Our starting design was a nanobody of 121 residues, set against bacterial L-dopachrome isomerase.

The target sequence: MPYIKVQTNQEVEAEQGLLKKLSAEMAEKLGKPESYVMTAMEADLKMTFGGSTEKTAFVEVNSIGLKQSMTAELSKFICEFLEKELGIDKDRIYIKFSDVPRVMWGWDGNTF

The starting nanobody: EVQLVESGGGLVQAGGSLRLSCAASGFTLDDSILDWYRQAPGKQRVVVASIISPDNLYYSNSVKGRFTISRDNAKNTVYLQMNSLKPEDTAVYYCAALRLDGDDGPDYLYWGQGTQVTVSS

Backbone model:
Amino acid sequence: MPYIKVQTNQEVEAEQGLLKKLSAEMAEKLGKPESYVMTAMEADLKMTFGGSTEKTAFVEVNSIGLKQSMTAELSKFICEFLEKELGIDKDRIYIKFSDVPRVMWGWDGNTF
Amino acid sequence: EVQLVESGGGLVQAGGSLRLSCAASGFTLDDSILDWYRQAPGKQRVVVASIISPDNLYYSNSVKGRFTISRDNAKNTVYLQMNSLKPEDTAVYYCAALRLDGDDGPDYLYWGQGTQVTVSS
């Protein structure tokens, strides 16, 4: 039951293709069925990082049962992914990881 | 060794019924999220029924009212009762179990091998 959101100041022409690729990779890395994975993107945002308007991104990774031991490898993957796909330097990418209890995740008029 | 083994697939005429079984070994089903998926030829694998929790069952709109998911804890088995079958229900059916536990690393997602269901008109 992952939700991954990417915010960036970059224009992204093939957003749906990028999000589909991110969805498949994150499902595998989190050990979740892709049918429960949601990805979203906000492109063309006004953003600064370190006082600079150069290429940057903020990523949220939310998942039920996200373990702290997974975050270093996930960070490496996401940073490499965004560098390759969007040309954003890895040192200009922030990622926030959130572990979410089952009862705090709603779906189909109920919770997990 | 963890296994999920599906059985009960076959050829059936439209309007007929089948009962699929998925026997788990090497772990107990307990608090797992239990899904039945199906994959028609050339299509993506999609979930059709789930036991999210004892009090929370999911059915896709395409099967709601016709399919019933259930479990037998004593036999460590999950079932899919399929009634009023239609040719569009023709697919390979897979069971899946997702264990959400506190261990470090990814959650445990287990898949069965699949069982073929063919509904002729």

Every structure and change in binding here was computed, and none was checked by measurement. I number each chain sequentially, without an antibody scheme.

In the binder's CDR1, Ile33 rested on target Phe112 and Asp35 hydrogen-bonded to target Tyr36, while framework Tyr37 bonded to target Ser35. In CDR2, Ile52, Asn56 and Tyr58 covered a target patch including Trp107, Asp108, Asn110 and Phe112. In CDR3, Leu98, Leu100 and Leu109 lay against the target's Met1, Lys32, Pro33 and Arg102.

## Design 1

We began with Gly102Tyr + Pro106Tyr, at CDR3 positions that only brushed target Lys67. The pair made predicted binding little different, so the starting design remained the current lead. Neither tyrosine found a lasting partner, which probably explains the indifference.

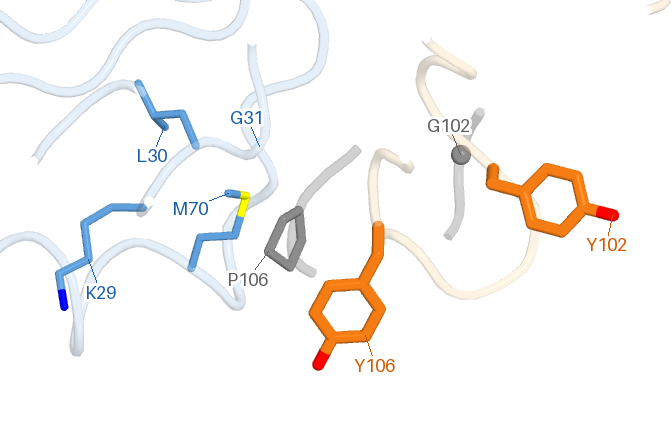
Pro106Tyr and Gly102Tyr near target Leu30, Gly31 and Met70, with old side chains gray, new ones orange and target residues blue. In every panel, a dashed line is a polar contact in that particular model; the text counts only contacts that most of the models share.

## Design 2

Next came Tyr58Met + Leu100Gln. The tyrosine had leaned on target Trp107 and Asp108, the leucine on target Met1 and Arg102. These replacements within the binding region strongly disfavored modelled binding. No reliable placement of the binder emerged. Losing an aromatic ring, making a hydrophobic contact polar, or both could be responsible.

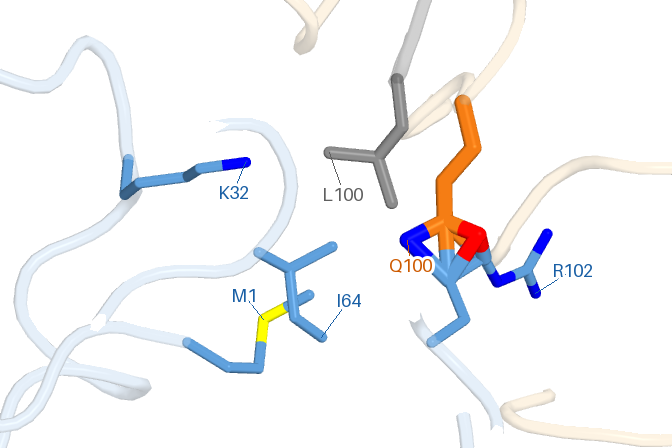
Leu100Gln among target Met1, Lys32, Ile64 and Arg102.

## Design 3

Asp103Ser + Asp104Thr removed two CDR3 charges that had grazed target Lys67. With these introduced, computed affinity held about steady. The new residues grazed the same lysine, suggesting that the charges had contributed little.

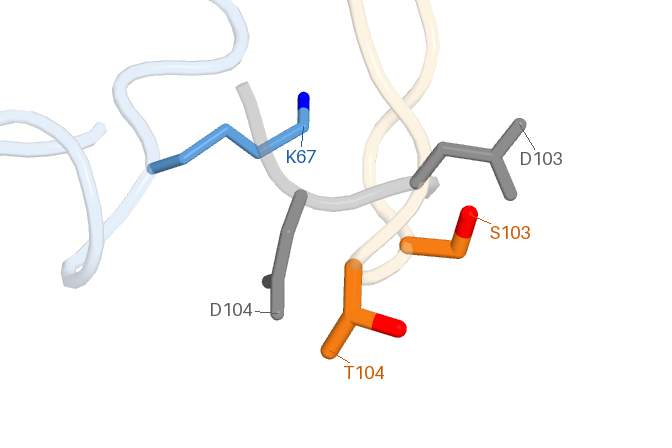
Asp104Thr and Asp103Ser near target Lys67, with the old binder laid onto the new pose.

## Design 4

Asp104Tyr + Gly105Tyr + Pro106Gln altered a stretch in faint contact with target Lys67. Introducing them kept predicted affinity roughly level, and the current lead stood. Tyr105 settled against target Leu30 and Met70, Tyr104 skimmed that methionine, and Gln106 held no stable contact. The contacts don't explain why the added packing brought no gain.

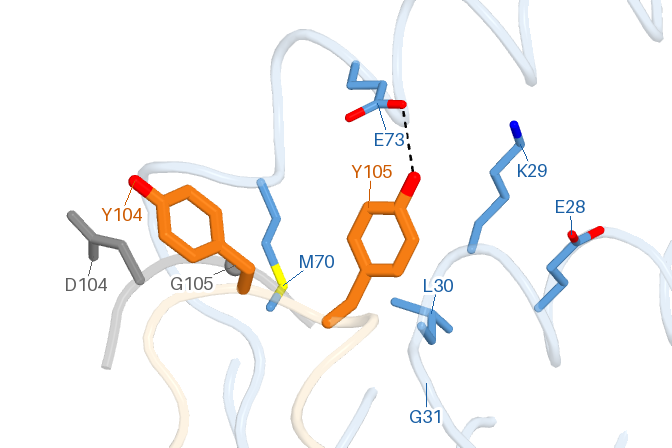
Gly105Tyr and Asp104Tyr near target Leu30 and Met70, with the old binder laid onto the new pose.

## Design 5

Now consider Asn56His + Asp107Ala. The asparagine had touched target Asn110 and hydrogen-bonded to the backbone of target Thr111; the aspartate had just reached target Gly31. The prediction was that the pair strengthened binding, and this became the current lead.

His56 kept the asparagine's contacts, adding packing against target Trp107 and a hydrogen bond to target Asp108. Ala107 met target Lys32, and the backbone of binder Asp55 bonded to target Asn110. Histidine's flat, polar ring plausibly suited a patch both aromatic and acidic, although the alanine may share the credit.

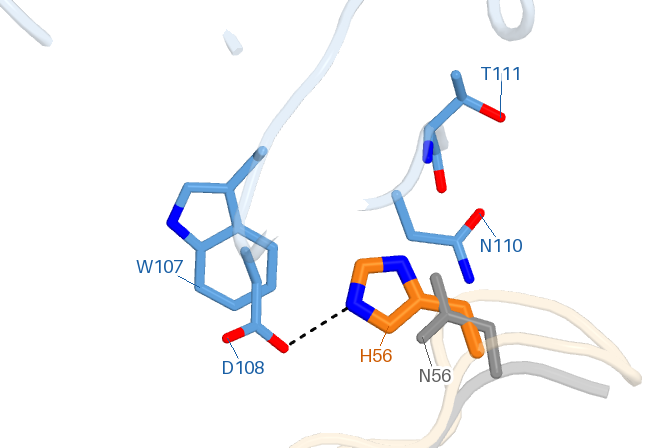
Asn56His beside target Trp107, Asp108, Asn110 and Thr111.

## Design 6

The new lead was changed by Tyr58Thr + Leu100Val. Tyr58 had contacted target Trp107 and Asp108, and Leu100 target Met1, Lys32 and Arg102. What followed for predicted binding was impairment.

Thr58 still touched the tryptophan and hydrogen-bonded to the aspartate. Val100 kept target Arg102 but exchanged its other partners for target Ile64. The shorter side chains probably filled their sites less well, despite a new bond from the binder's Asp103 backbone to target Lys67.

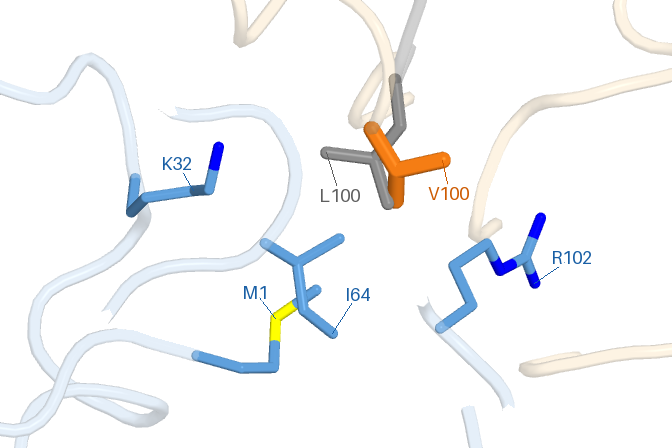
Leu100Val among target Met1, Lys32, Ile64 and Arg102.

## Design 7

Leu98Gly + Gly105Met replaced a leucine lying against target Met1, Lys32 and Pro33, and a glycine grazing target Lys67. This made modelled binding weaker.

Gly98 lost those contacts, and Met105 still only grazed the lysine. Elsewhere, binder Ser50 bonded to target Tyr36, and binder Leu100 traded target Lys32 for Phe112. I suspect the missing leucine left a gap or loosened the loop.

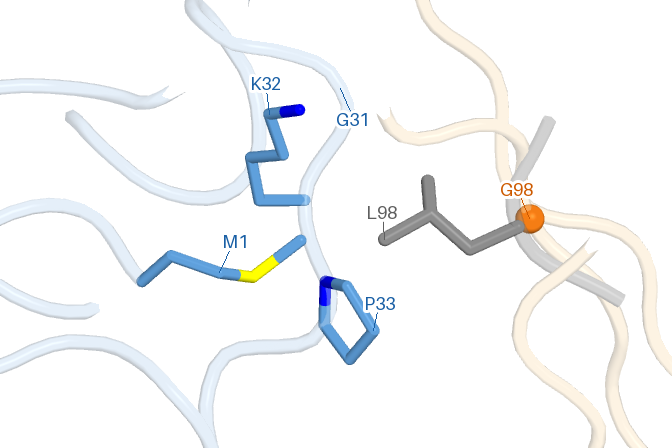
Leu98Gly beside target Met1, Lys32 and Pro33.

## Design 8

In Ile33Glu + Pro106Gln, the isoleucine had rested on target Phe112, while the proline had no regular partner. Together, the replacements heavily disfavored binding in the prediction, leaving no trustworthy pose. Since Gln106 had been tolerated in design 4, the likelier cause was a charge placed against a hydrophobic ring.

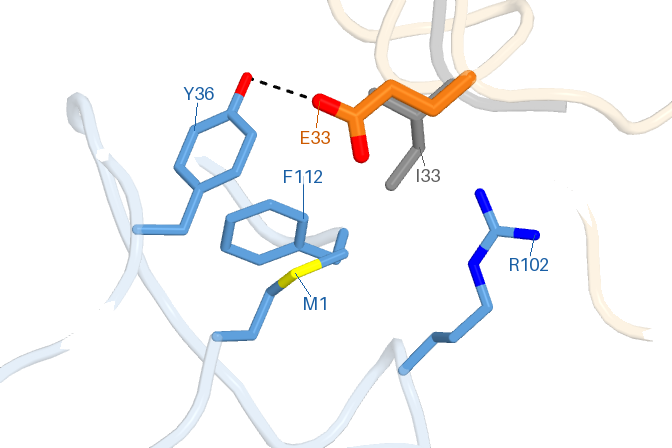
Ile33Glu among target Met1, Tyr36, Arg102 and Phe112.

## Design 9

His56Lys + Pro106Tyr replaced that same idle proline and the histidine that engaged target Trp107, Asp108, Asn110 and Thr111. With these introduced, computed affinity fell.

Lys56 held on to target Asn110 and Thr111 but lost the other two, and binder Asp55 lost its backbone bond. Tyr106 touched target Lys67 and bonded to target Ser69. Apparently a flexible positive side chain could not stand in for the ring.

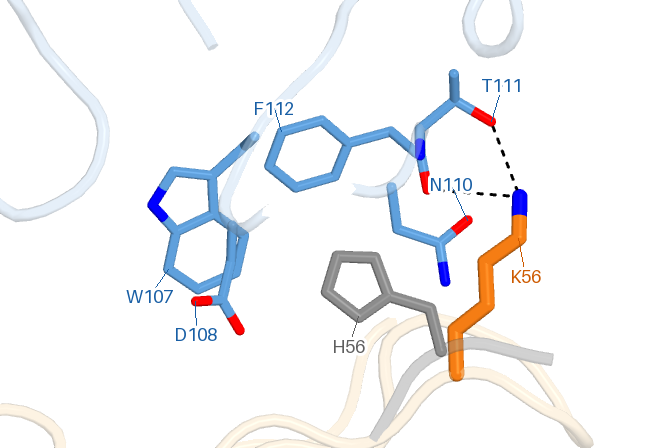
His56Lys beside target Trp107, Asp108, Asn110 and Thr111.

## Design 10

His56Asn + Leu109Glu returned that well-connected histidine to asparagine and replaced a leucine resting on target Pro33. Introducing them sharply lowered predicted affinity, and the binder could not be placed with confidence. Asn56 had supported a pose in the starting design, so I suspect the charge beside the nonpolar proline, perhaps compounded by losing histidine's contacts.

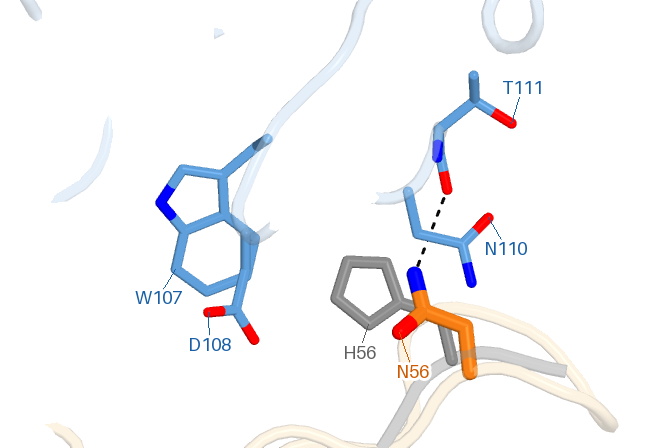
His56Asn beside target Trp107, Asp108, Asn110 and Thr111.

## Design 11

Take Asp31Ser + Ile33Thr + Ser50Pro. The Asp31 backbone had bonded to target Arg102, Ile33 had contacted target Phe112, and Ser50 had brushed target Tyr36. The computed verdict was that the trio greatly weakened binding. There was no dependable pose to inspect, but threonine may have given up hydrophobic packing, and proline may have distorted the backbone.

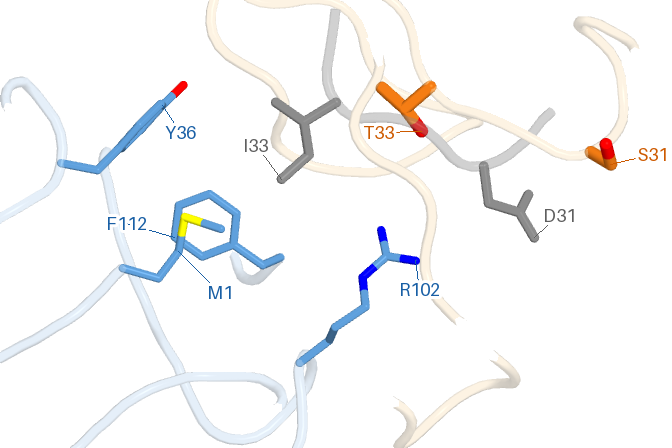
Ile33Thr and Asp31Ser near target Tyr36, Arg102 and Phe112.

## Design 12

The binder was changed by Asp35Arg + Ile52Leu. Asp35 had packed against and hydrogen-bonded to target Tyr36. Ile52 had lain on target Trp107 and Phe112, its backbone bonding to target Arg102. What followed was severe impairment of predicted binding, with no convincing arrangement of the complex. Arginine's length and reversed charge seem the larger disturbance, though leucine's different branching could also matter.

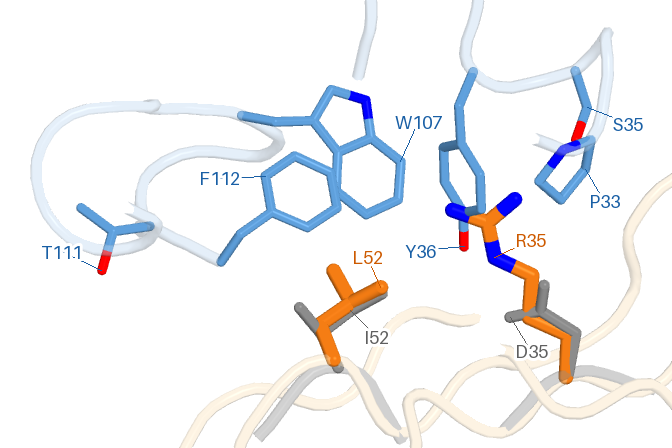
Ile52Leu and Asp35Arg near target Tyr36, Trp107 and Phe112, with the variant laid onto the earlier pose.

## Design 13

Asp35Phe + Ile52Trp put aromatics at those same positions, which had faced target Tyr36, Trp107 and Phe112. This made modelled binding far weaker, and the pose was again uncertain. The larger rings may have crowded a snug site, though neither replacement was tested alone.

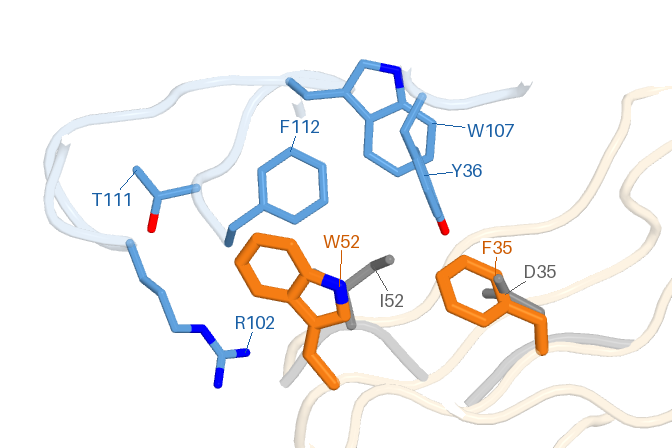
Ile52Trp and Asp35Phe near target Tyr36, Trp107 and Phe112, with the variant laid onto the earlier pose.

## Design 14

Then came Tyr58Leu + Leu100Tyr + Asp103Arg. Tyr58 had covered target Trp107 and Asp108, Leu100 had met target Met1, Lys32 and Arg102, and Asp103 had skimmed target Lys67. These interface replacements strongly disfavored computed binding, and no credible pose remained. As in designs 2 and 6, the fit of Tyr58, Leu100 or both probably mattered; arginine near a lysine may have added repulsion.

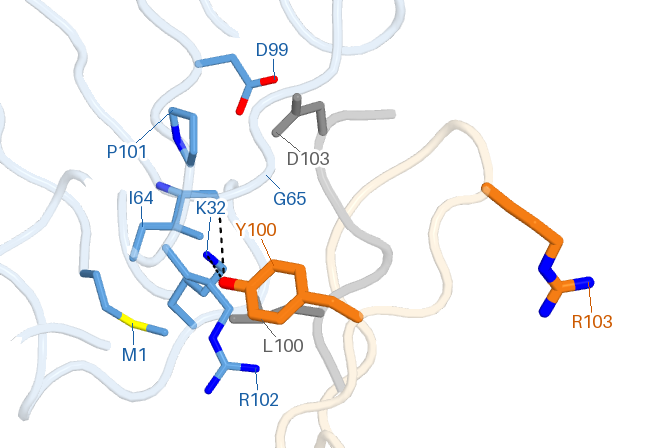
Leu100Tyr and Asp103Arg near target Met1, Lys32, Ile64 and Arg102.

## Design 15

Asp31Met + Ser50Phe replaced the aspartate whose backbone bonded to target Arg102 and the serine at the edge of target Tyr36. With these introduced, predicted affinity fell steeply. The binder's position was unresolved, so I can only infer that position 50 had little room for a ring, or that Asp31 helped shape its loop.

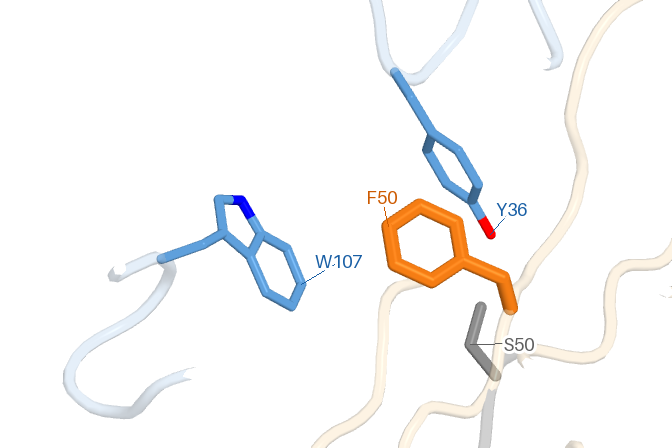
Ser50Phe beside target Tyr36 and Trp107.

## Design 16

His56Tyr + Pro106Tyr + Leu109Thr changed the histidine on the target's Trp107 patch, the unengaged proline, and the leucine on target Pro33. Introducing them kept expected affinity about the same, so the current lead stayed.

Tyr56 preserved packing against target Trp107 and Asn110 and the bond to target Asp108, supporting the case for a polar ring. Its bond to target Thr111 was gone, as was binder Asp55's backbone bond. Perhaps in compensation, Tyr106 engaged target Ser69 and Met70, and Thr109 bonded to target Gly31 while still touching Pro33.

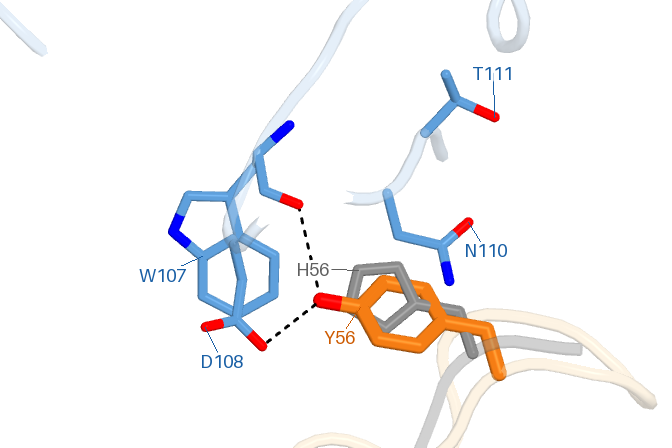
His56Tyr beside target Trp107, Asp108, Asn110 and Thr111.

## Design 17

In Ser53Asn + Pro106Gly, the serine had scarcely reached target Arg102, and the proline had no persistent contact. The prediction was that the pair strengthened binding, making this the current lead.

Asn53 hydrogen-bonded to the target backbone at Thr111 and Phe112. Gly106 brushed target Gly65 and Lys67, and binder Asp104 settled against that lysine. The longer amide probably reached groups that serine could not, while glycine may have let CDR3 adjust.

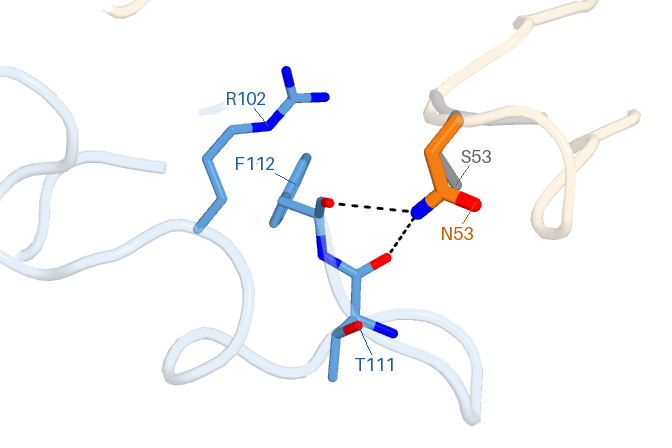
Ser53Asn beside target Arg102, Thr111 and Phe112.

## Design 18

That lead was changed by Ser32Phe + Arg99Leu + Tyr108Ile. Ser32 and Arg99 had made no sustained contact, and Tyr108 had only grazed target Lys67. What followed for predicted binding was enhancement, and these replacements were kept.

None of the new side chains held a steady contact. Elsewhere, binder Asp101 gained a salt bridge to target Lys67, and binder Ser50 a hydrogen bond to target Tyr36. The binder's Asp31 lost its backbone bond to target Arg102, while its Leu98 and Asp104 stopped packing against target Lys32 and Lys67, respectively. The effect was perhaps indirect, through loop shape, but the contacts don't settle it.

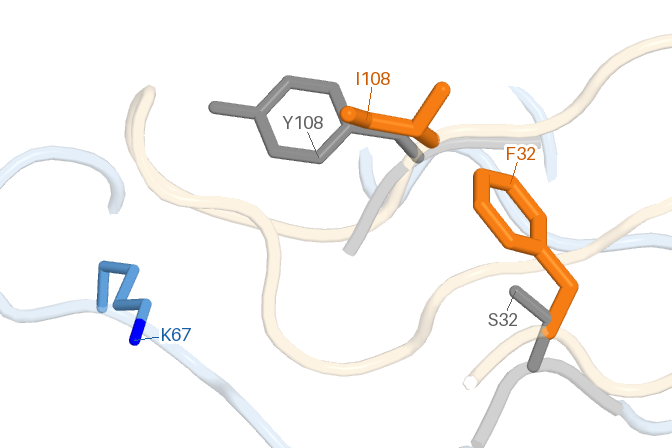
Tyr108Ile and Ser32Phe, shown with target Lys67.

## What this target wants

Design 18 was the best overall, with far better predicted binding than the start and moderate confidence in its modelled interface. It carried Ser32Phe + Ser53Asn + Asn56His + Arg99Leu + Pro106Gly + Asp107Ala + Tyr108Ile.

Its sequence: EVQLVESGGGLVQAGGSLRLSCAASGFTLDDFILDWYRQAPGKQRVVVASIINPDHLYYSNSVKGRFTISRDNAKNTVYLQMNSLKPEDTAVYYCAALLLDGDDGGAILYWGQGTQVTVSS

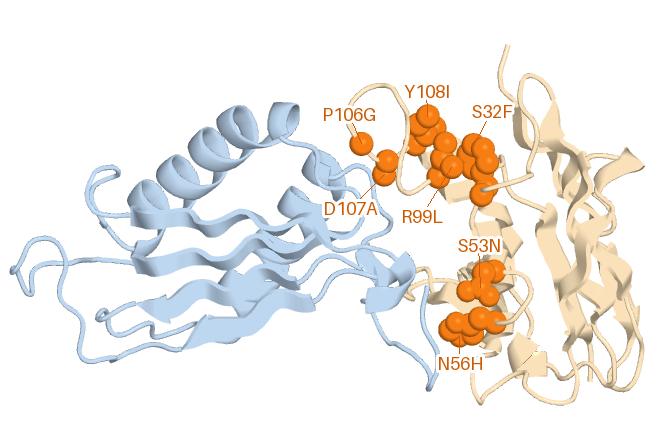
The whole final complex, with the target pale blue, the binder pale orange and side chains that differ from the start as orange spheres.

The predictions favor keeping the binder's hydrophobic footing: Ile33 and Ile52 on target Phe112, Ile52 and Tyr58 on target Trp107, and Leu98 and Leu100 around target Met1. They also favor Asp35 and a small Ser50 beside target Tyr36, and an uncharged residue at 109 against target Pro33.

Around that footing, they favor a hydrogen-bonding ring at binder position 56, facing target Trp107 and Asp108, and an amide at 53 that reaches the target backbone. Small residues at binder positions 106 and 107 and hydrophobic ones at 32, 99 and 108 accompanied gains, whereas changes confined to 102 through 106 did little.

Because replacements always came in groups, these assignments are inferences. With that caution, the predictions argue against a charge at binder position 33 or 109, bulk at 35, 50 or 52, proline at 50, lysine at 56, glycine at 98, and replacing Tyr58 and Leu100 together.